# Minibinder side chains at the surface of a putative pre-16S rRNA nuclease

The starting design, a 69-residue minibinder, sat with its second and third helices against a putative pre-16S rRNA nuclease from a Candidatus Saccharibacteria bacterium. All structures and effects of sequence changes were computed, not measured.

Target: MTQREYILGIDYGAQRVGVAVAHEVARLPRPLQTLKNDGSLMQQLEVLVNQESVARIVVGVPRNMDGSSSEQSSACEAFANELGGRVDVPVQTFDETLSSVEAEAALKRIGKPYSKPDIDAMAASLILERYITEGANA

Starting design: QSAAELLEEQKRRLREELYPILDERQFERLMRNFDEYAEETGGDSEKLEDLYYEMFDTAYKFYEYRLRQ

Structure prediction before any mutation:
Amino acid sequence: MTQREYILGIDYGAQRVGVAVAHEVARLPRPLQTLKNDGSLMQQLEVLVNQESVARIVVGVPRNMDGSSSEQSSACEAFANELGGRVDVPVQTFDETLSSVEAEAALKRIGKPYSKPDIDAMAASLILERYITEGANA
Amino acid sequence: QSAAELLEEQKRRLREELYPILDERQFERLMRNFDEYAEETGGDSEKLEDLYYEMFDTAYKFYEYRLRQ
Repeated sequence: MTQREYILGIDYGAQRVGVAVAHEVARLPRPLQTLKNDGSLMQQLEVLVNQESVARIVVGVPRNMDGSSSEQSSACEAFANELGGRVDVPVQTFDETLSSVEAEAALKRIGKPYSKPDIDAMAASLILERYITEGANA
Repeated sequence: QSAAELLEEQKRRLREELYPILDERQFERLMRNFDEYAEETGGDSEKLEDLYYEMFDTAYKFYEYRLRQ
């Protein structure tokens, strides 16, 4: 039987959704892929949950620097709630700021050509990295 | 080979192979996670071997991405 041992990280955007994974014990996040935000999104995520043996999902929620919400924050929270109704694993949100800027900076340090979808997948990976780092104190 | 000897060999191999390709924080987290899993599973060699190979697979996928020209 396949055990569910992975954490799926999501960077939700209006046009594209970045996806990353990390093993629950190894805790080394990596970019996985970027999906179009269209009518097939939820079905594709349900498939990924099974294919990647996902145990839980973390959705990044951007916050203003003062901690206040925005329209994008509300969209991310609504997406997380909808996804939680579609999958049989826990879905939680994680507050973050400026992940797209940091994702592009990380790709620039690697020194290889990259596209906008690469930025989204890397942002999801950085969301997981922060989630894991902040959770390590528990 | 005893379970304790296998565990120490796995840790030595993780250190030797992954320390050069991970940053220090990631490597220290990885080693701590391996130790904790060994304790949680009572040193179950099959479970530790599975985690051992997963750690190599994950680390090399990211490292290989960084090395492509």

Binder Gln26, Asn33, Tyr37, Leu51, Met55 and Thr58 surrounded the target loop running from Val25 to Pro29. Binder Arg29 reached target Arg27 and Glu129, while Glu54, Lys61 and Phe62 met the flanking strands. Each candidate was made from, and compared with, the best design so far, called the template. Swaps always refer to the binder.

## 1. p.Tyr37Leu

With p.Tyr37Leu in place, the binder was predicted to underperform the template. Tyr37 had packed against target Val25, and the variant could not be placed reliably. Leucine may have been too short to replace the ring.

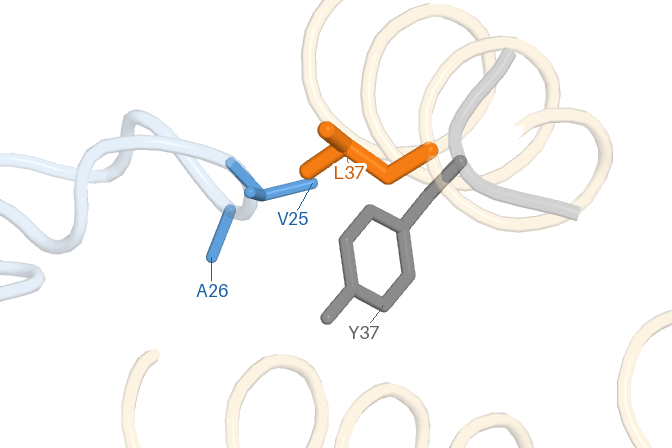
The p.Tyr37Leu variant laid onto the earlier pose near target Val25 and Ala26, with the old side chain gray, the new one orange and target residues blue. These views use one predicted model apiece and draw its polar contacts as dashes; only those that persist from model to model count as bonds in the text.

## 2. p.Leu30Phe and p.Lys61Arg

If the binder took p.Leu30Phe and p.Lys61Arg, its complex was expected to form less readily. Leu30 had grazed target Ala26, and Lys61 had rested against the like-charged target Arg30. The swaps added bulk without removing that charge, but no dependable pose emerged to explain the decline.

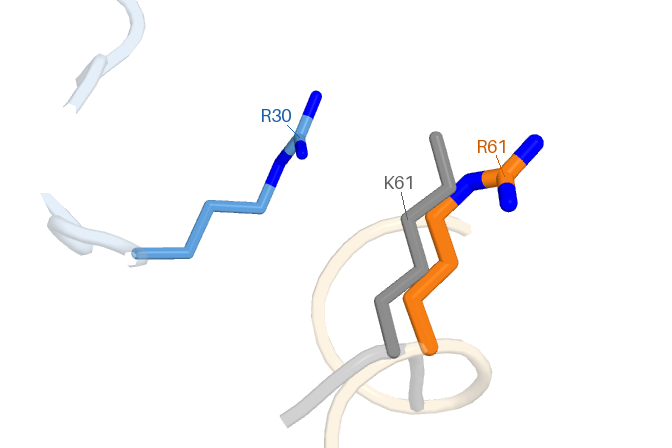
The p.Lys61Arg swap laid onto the earlier pose beside target Arg30.

## 3. p.Leu67Arg

For the p.Leu67Arg variant, predicted affinity held about steady. Leucine had only brushed target Lys112 and arginine made no lasting contact, suggesting little was at stake.

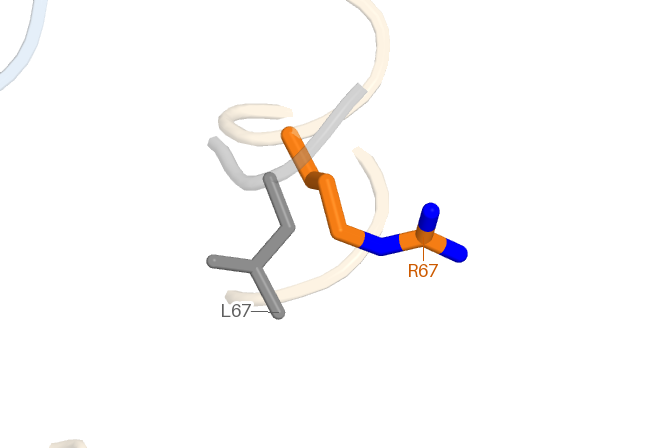
The p.Leu67Arg swap, with the old binder laid onto the new pose and no target residue close enough to draw.

## 4. p.Glu54Lys and p.Phe62Leu

The variant with p.Glu54Lys and p.Phe62Leu probably bound worse, by the prediction. Glu54 had hydrogen-bonded to target Tyr6 and leaned on His23, while Phe62 had covered target Arg30 and Pro31. Charge reversal or loss of the ring could have hurt; the new pose was uncertain.

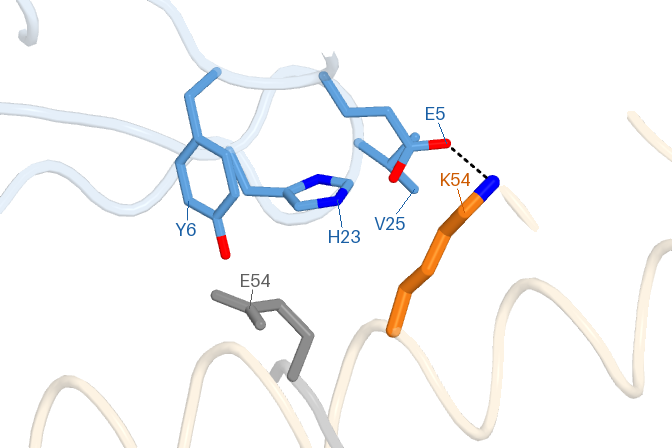
The p.Glu54Lys swap near target Glu5, Tyr6, His23 and Val25.

## 5. p.Arg29Lys and p.Lys61Phe

According to the prediction, p.Arg29Lys with p.Lys61Phe made the binder worse at holding the target. Arg29 had combined a hydrogen bond to the target's Arg27 backbone with a salt bridge to Glu129, which lysine would struggle to do simultaneously. Phe61 removed a positive charge beside target Arg30, but without a trustworthy pose its effect was unclear.

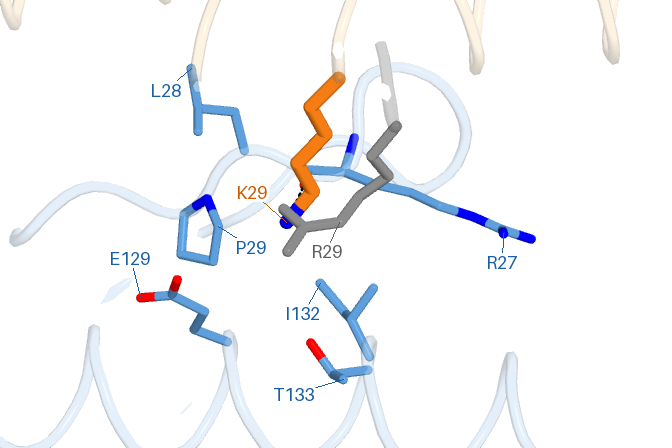
The p.Arg29Lys swap near target Arg27, Glu129 and Ile132.

## 6. p.Glu54Arg

In silico, p.Glu54Arg left affinity roughly unaltered. The glutamate that had met target Tyr6 and His23 therefore seemed dispensable, although the variant's pose was too doubtful to show what arginine did instead.

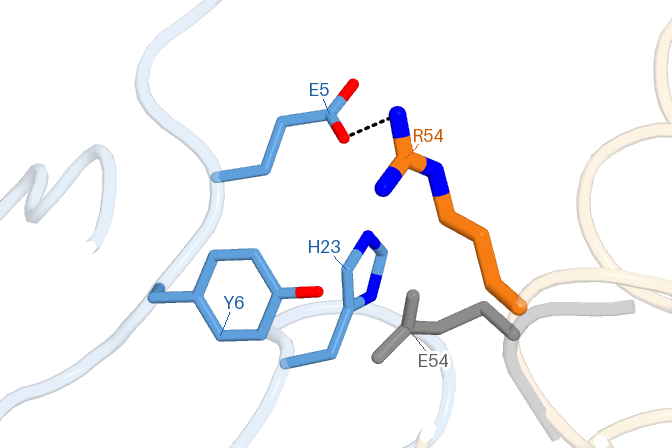
The p.Glu54Arg swap near target Glu5, Tyr6 and His23.

## 7. p.Glu64Ile

With p.Glu64Ile in place, the modelled binder about matched the template. Neither side chain touched the target consistently, so the added hydrophobic surface apparently had no partner.

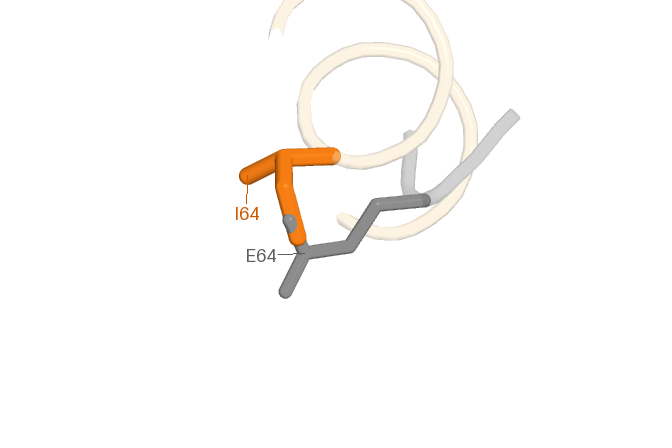
The p.Glu64Ile swap, with no target residue close enough to draw.

## 8. p.Asn33Phe and p.Leu51Tyr

If the binder took p.Asn33Phe and p.Leu51Tyr, its complex was expected to form less readily. Asn33 had hydrogen-bonded to the backbone of target Val25, which a phenylalanine side chain cannot do, and Leu51 had packed on target Val25 and Ala26. The rings may have crowded this loop; no reliable pose resulted.

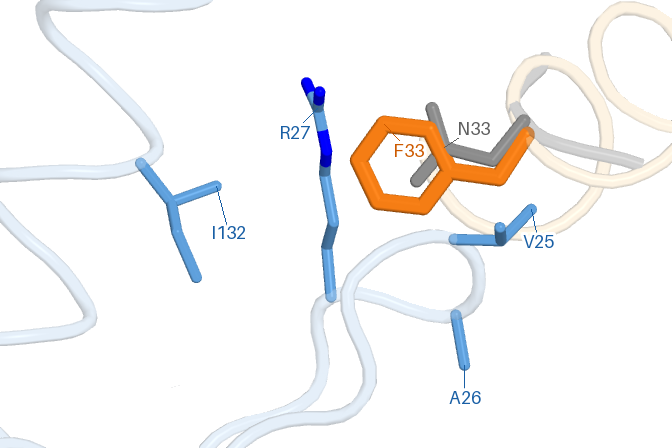
The p.Asn33Phe swap laid onto the earlier pose near target Val25, Ala26 and Arg27.

## 9. p.Glu54Asp and p.Lys61Ile

For the variant with p.Glu54Asp and p.Lys61Ile, predicted affinity declined. Aspartate shortened the reach toward target Tyr6, and branched isoleucine replaced the flexible chain lying on target Arg30. The pose was uncertain, and neither swap could be singled out.

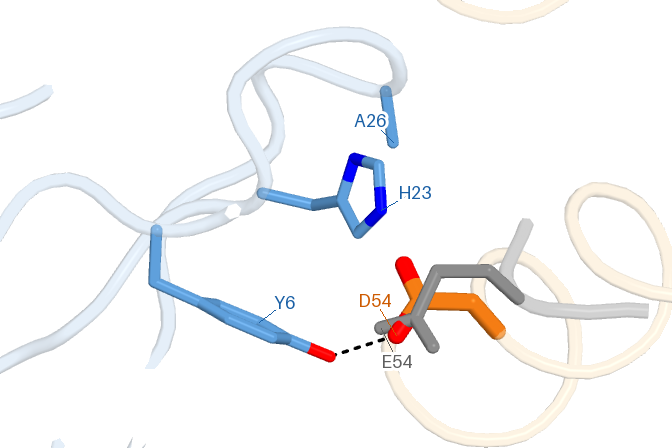
The p.Glu54Asp swap near target Tyr6, His23 and Ala26.

## 10. p.Asn33Ser

The p.Asn33Ser variant was predicted to bind far better. Serine kept the hydrogen bond to the target's Val25 backbone but gave up asparagine's packing on that residue. A smaller donor may have let the helix settle more comfortably against the loop. This candidate became the template.

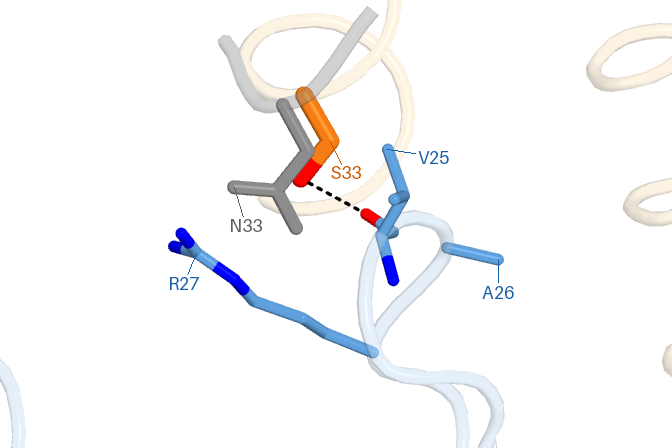
The p.Asn33Ser swap beside target Val25, Ala26 and Arg27.

## 11. p.Arg29Tyr and p.Phe62Trp

According to the prediction, p.Arg29Tyr with p.Phe62Trp made the binder worse at holding the target. Tyr29 still packed on target Arg27 and Ile132 but lacked the backbone hydrogen bond and the Glu129 salt bridge. Trp62 kept target Arg30 and Pro31 and added Met122.

Binder Arg25 and Glu36 gained salt bridges to target Glu129 and Arg27, respectively, while binder Glu54 stopped packing on target Tyr6. The gains apparently did not offset the losses.

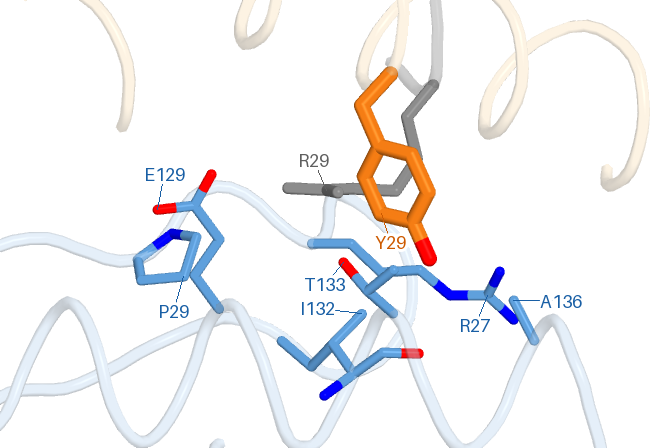
The p.Arg29Tyr swap near target Arg27, Glu129 and Ile132.

## 12. p.Arg29Gln and p.Met55Arg

In silico, p.Arg29Gln with p.Met55Arg lowered affinity sharply, leaving no credible pose. Neutral glutamine could not form a salt bridge with target Glu129, and arginine brought a charge where methionine had covered the nonpolar target Ala26. Either could have been costly.

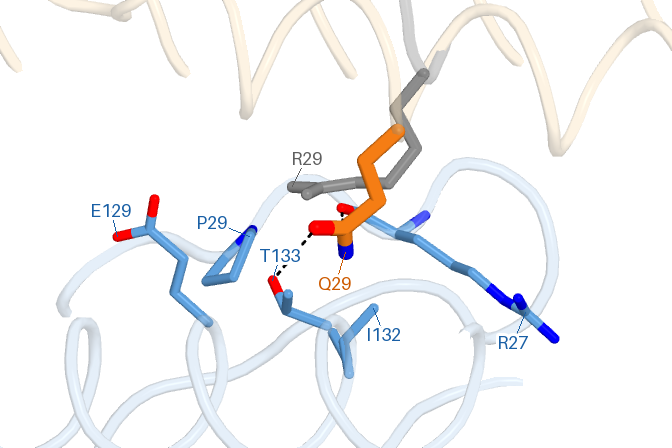
The p.Arg29Gln swap near target Arg27, Glu129 and Thr133.

## 13. p.Arg29Glu and p.Thr58Met

With p.Arg29Glu and p.Thr58Met in place, the binder was predicted to fall far below the template. Glutamate may have repelled target Glu129, and methionine may have overfilled threonine's place against target Leu28. The pose was too uncertain to confirm either.

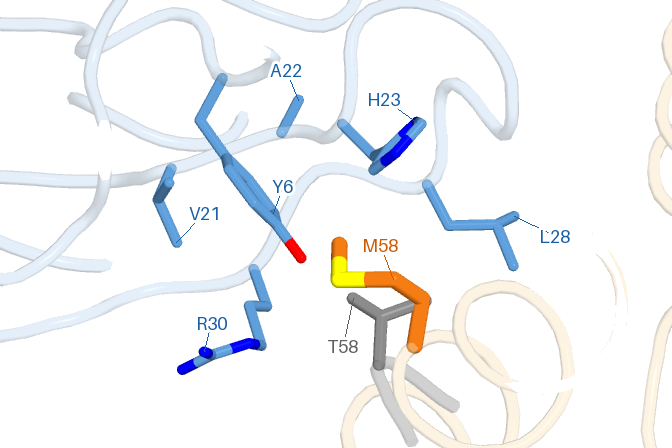
The p.Thr58Met swap near target His23, Leu28 and Arg30.

## 14. p.Tyr65Trp and p.Arg66Leu

If the binder took p.Tyr65Trp and p.Arg66Leu, its complex was expected to form more readily. Tyr65 had packed on target Pro31 and hydrogen-bonded to Asp118. Tryptophan lost that bond but spread across Pro31, Leu107, Asp118 and Ala121, while Leu66 kept arginine's contact with target Ile110.

Both plausibly suited this largely nonpolar patch, though their contributions were not separated. Binder Arg29 also gained a hydrogen bond to target Thr133, and binder Thr58 reached target Arg30. Both swaps entered the template.

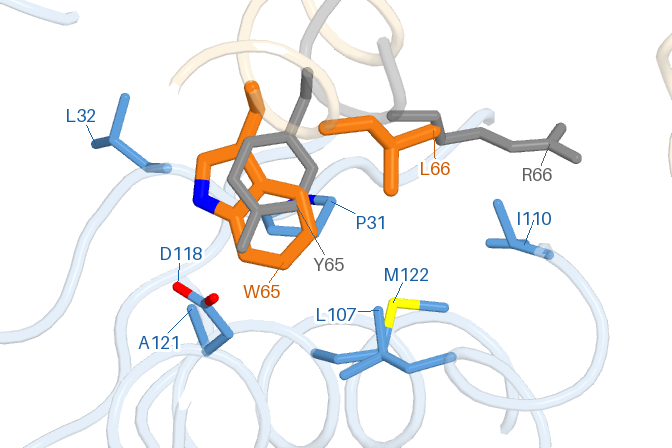
The p.Tyr65Trp and p.Arg66Leu swaps near target Pro31, Leu107, Ile110 and Asp118.

## 15. p.Arg29Lys and p.Gln69Ile

For the variant with p.Arg29Lys and p.Gln69Ile, predicted affinity dropped steeply. Lysine retained the salt bridge to target Glu129 but lost Arg27, Ile132 and Thr133, suggesting that charge alone was insufficient.

Gln69 had skimmed target Pro113; isoleucine instead packed on target Asp118, which lost its salt bridge to binder Arg68, another possible cost. Binder Leu30 replaced Gln26 on target Leu28, and binder Ser33 lost its hydrogen bond.

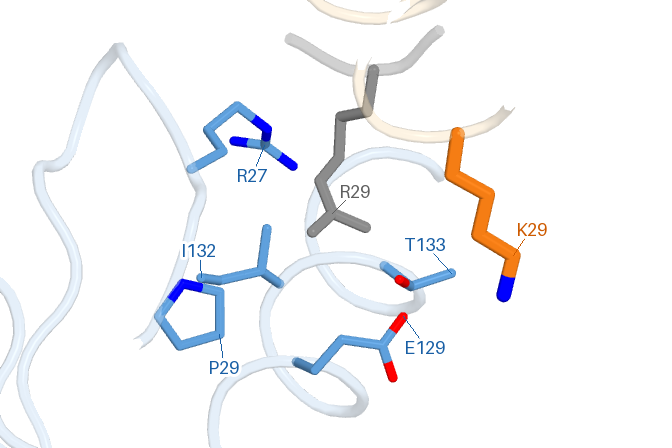
The p.Arg29Lys swap near target Arg27, Glu129, Ile132 and Thr133.

## 16. p.Arg25Lys

The p.Arg25Lys variant probably bound about equally, by the prediction. The charge was conserved, and neither residue had a persistent target contact.

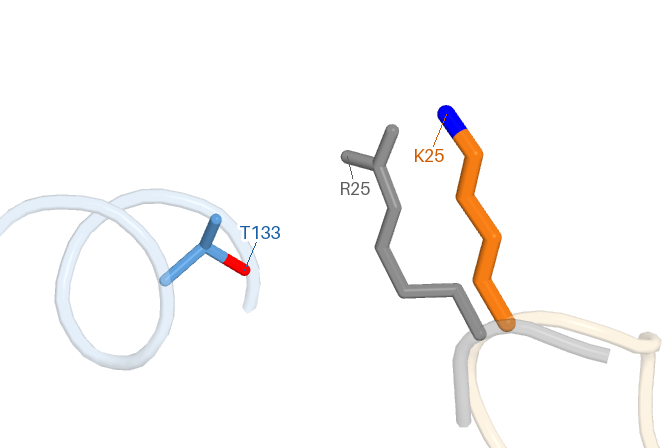
The p.Arg25Lys swap near target Thr133.

## 17. p.Gln26Ser

According to the prediction, p.Gln26Ser made the binder worse at holding the target. Glutamine had packed against target Leu28, which serine scarcely reached. Binder Arg29 also lost target Ile132 and Thr133, so the longer side chain may have steadied its neighborhood.

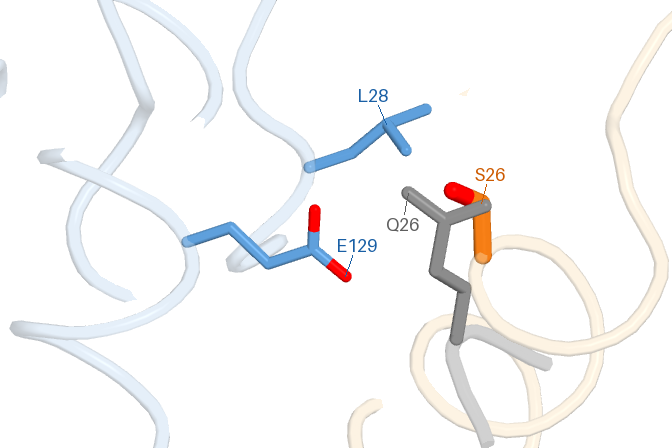
The p.Gln26Ser swap near target Leu28 and Glu129.

## 18. p.Met55Ile

In silico, p.Met55Ile raised affinity. Isoleucine only grazed target Ala26 and Leu28, whereas methionine had packed on Ala26, so local contacts did not explain the gain.

A shift in seating might have. Binder Ile21 gained a backbone hydrogen bond to target Arg109, binder Leu30 packed on target Leu28, and binder Gln26 moved from Leu28 to target Glu129. The hydrogen bonds from binder Arg29 to target Thr133 and binder Ser33 to target Val25 disappeared. The swap was kept.

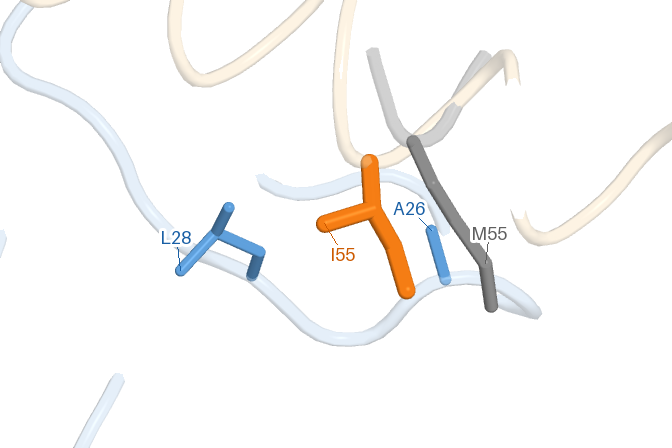
The p.Met55Ile swap beside target Ala26 and Leu28.

## The resulting design and the target's preferences

Candidate 18 was the best overall, carrying p.Asn33Ser, p.Met55Ile, p.Tyr65Trp and p.Arg66Leu. It was predicted to bind far better than the start, with a confidently modelled interface.

Final design: QSAAELLEEQKRRLREELYPILDERQFERLMRSFDEYAEETGGDSEKLEDLYYEIFDTAYKFYEWLLRQ

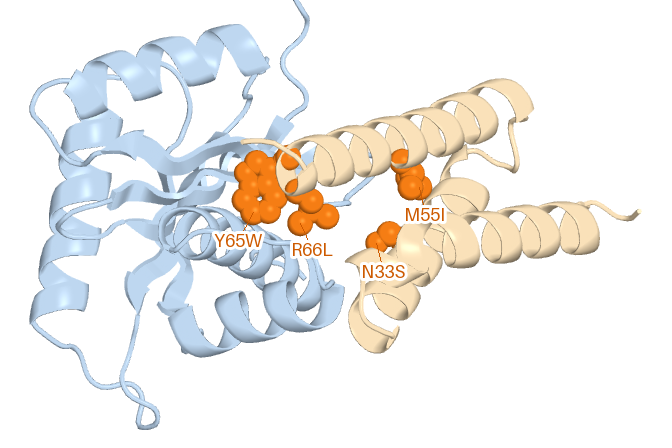
The final complex, with the target pale blue, the binder pale orange and side chains differing from the start as orange spheres.

The predictions favored a small polar residue at binder position 33, where serine ended up hydrogen-bonded to target Arg27. Around the same target loop they favored binder Tyr37 over leucine, Gln26 over serine and Ile55 over methionine. Binder Phe62, Trp65 and Leu66 supplied aromatic and aliphatic cover for the patch around target Pro31, Leu107, Ile110 and Met122.

Binder Arg29 appeared central, linking the target's Arg27 backbone, Glu129 and Ile132. Every candidate replacing it fared worse, although each carried a second swap. Similarly paired results cautioned against added bulk at binder positions 30, 33, 51 and 58, charge at 55, and replacing Lys61 despite its like-charged neighbor. The predictions tolerated arginine at 54 and found little to gain from the swaps tried at 25, 64 and 67, which lacked firm target contacts when tested.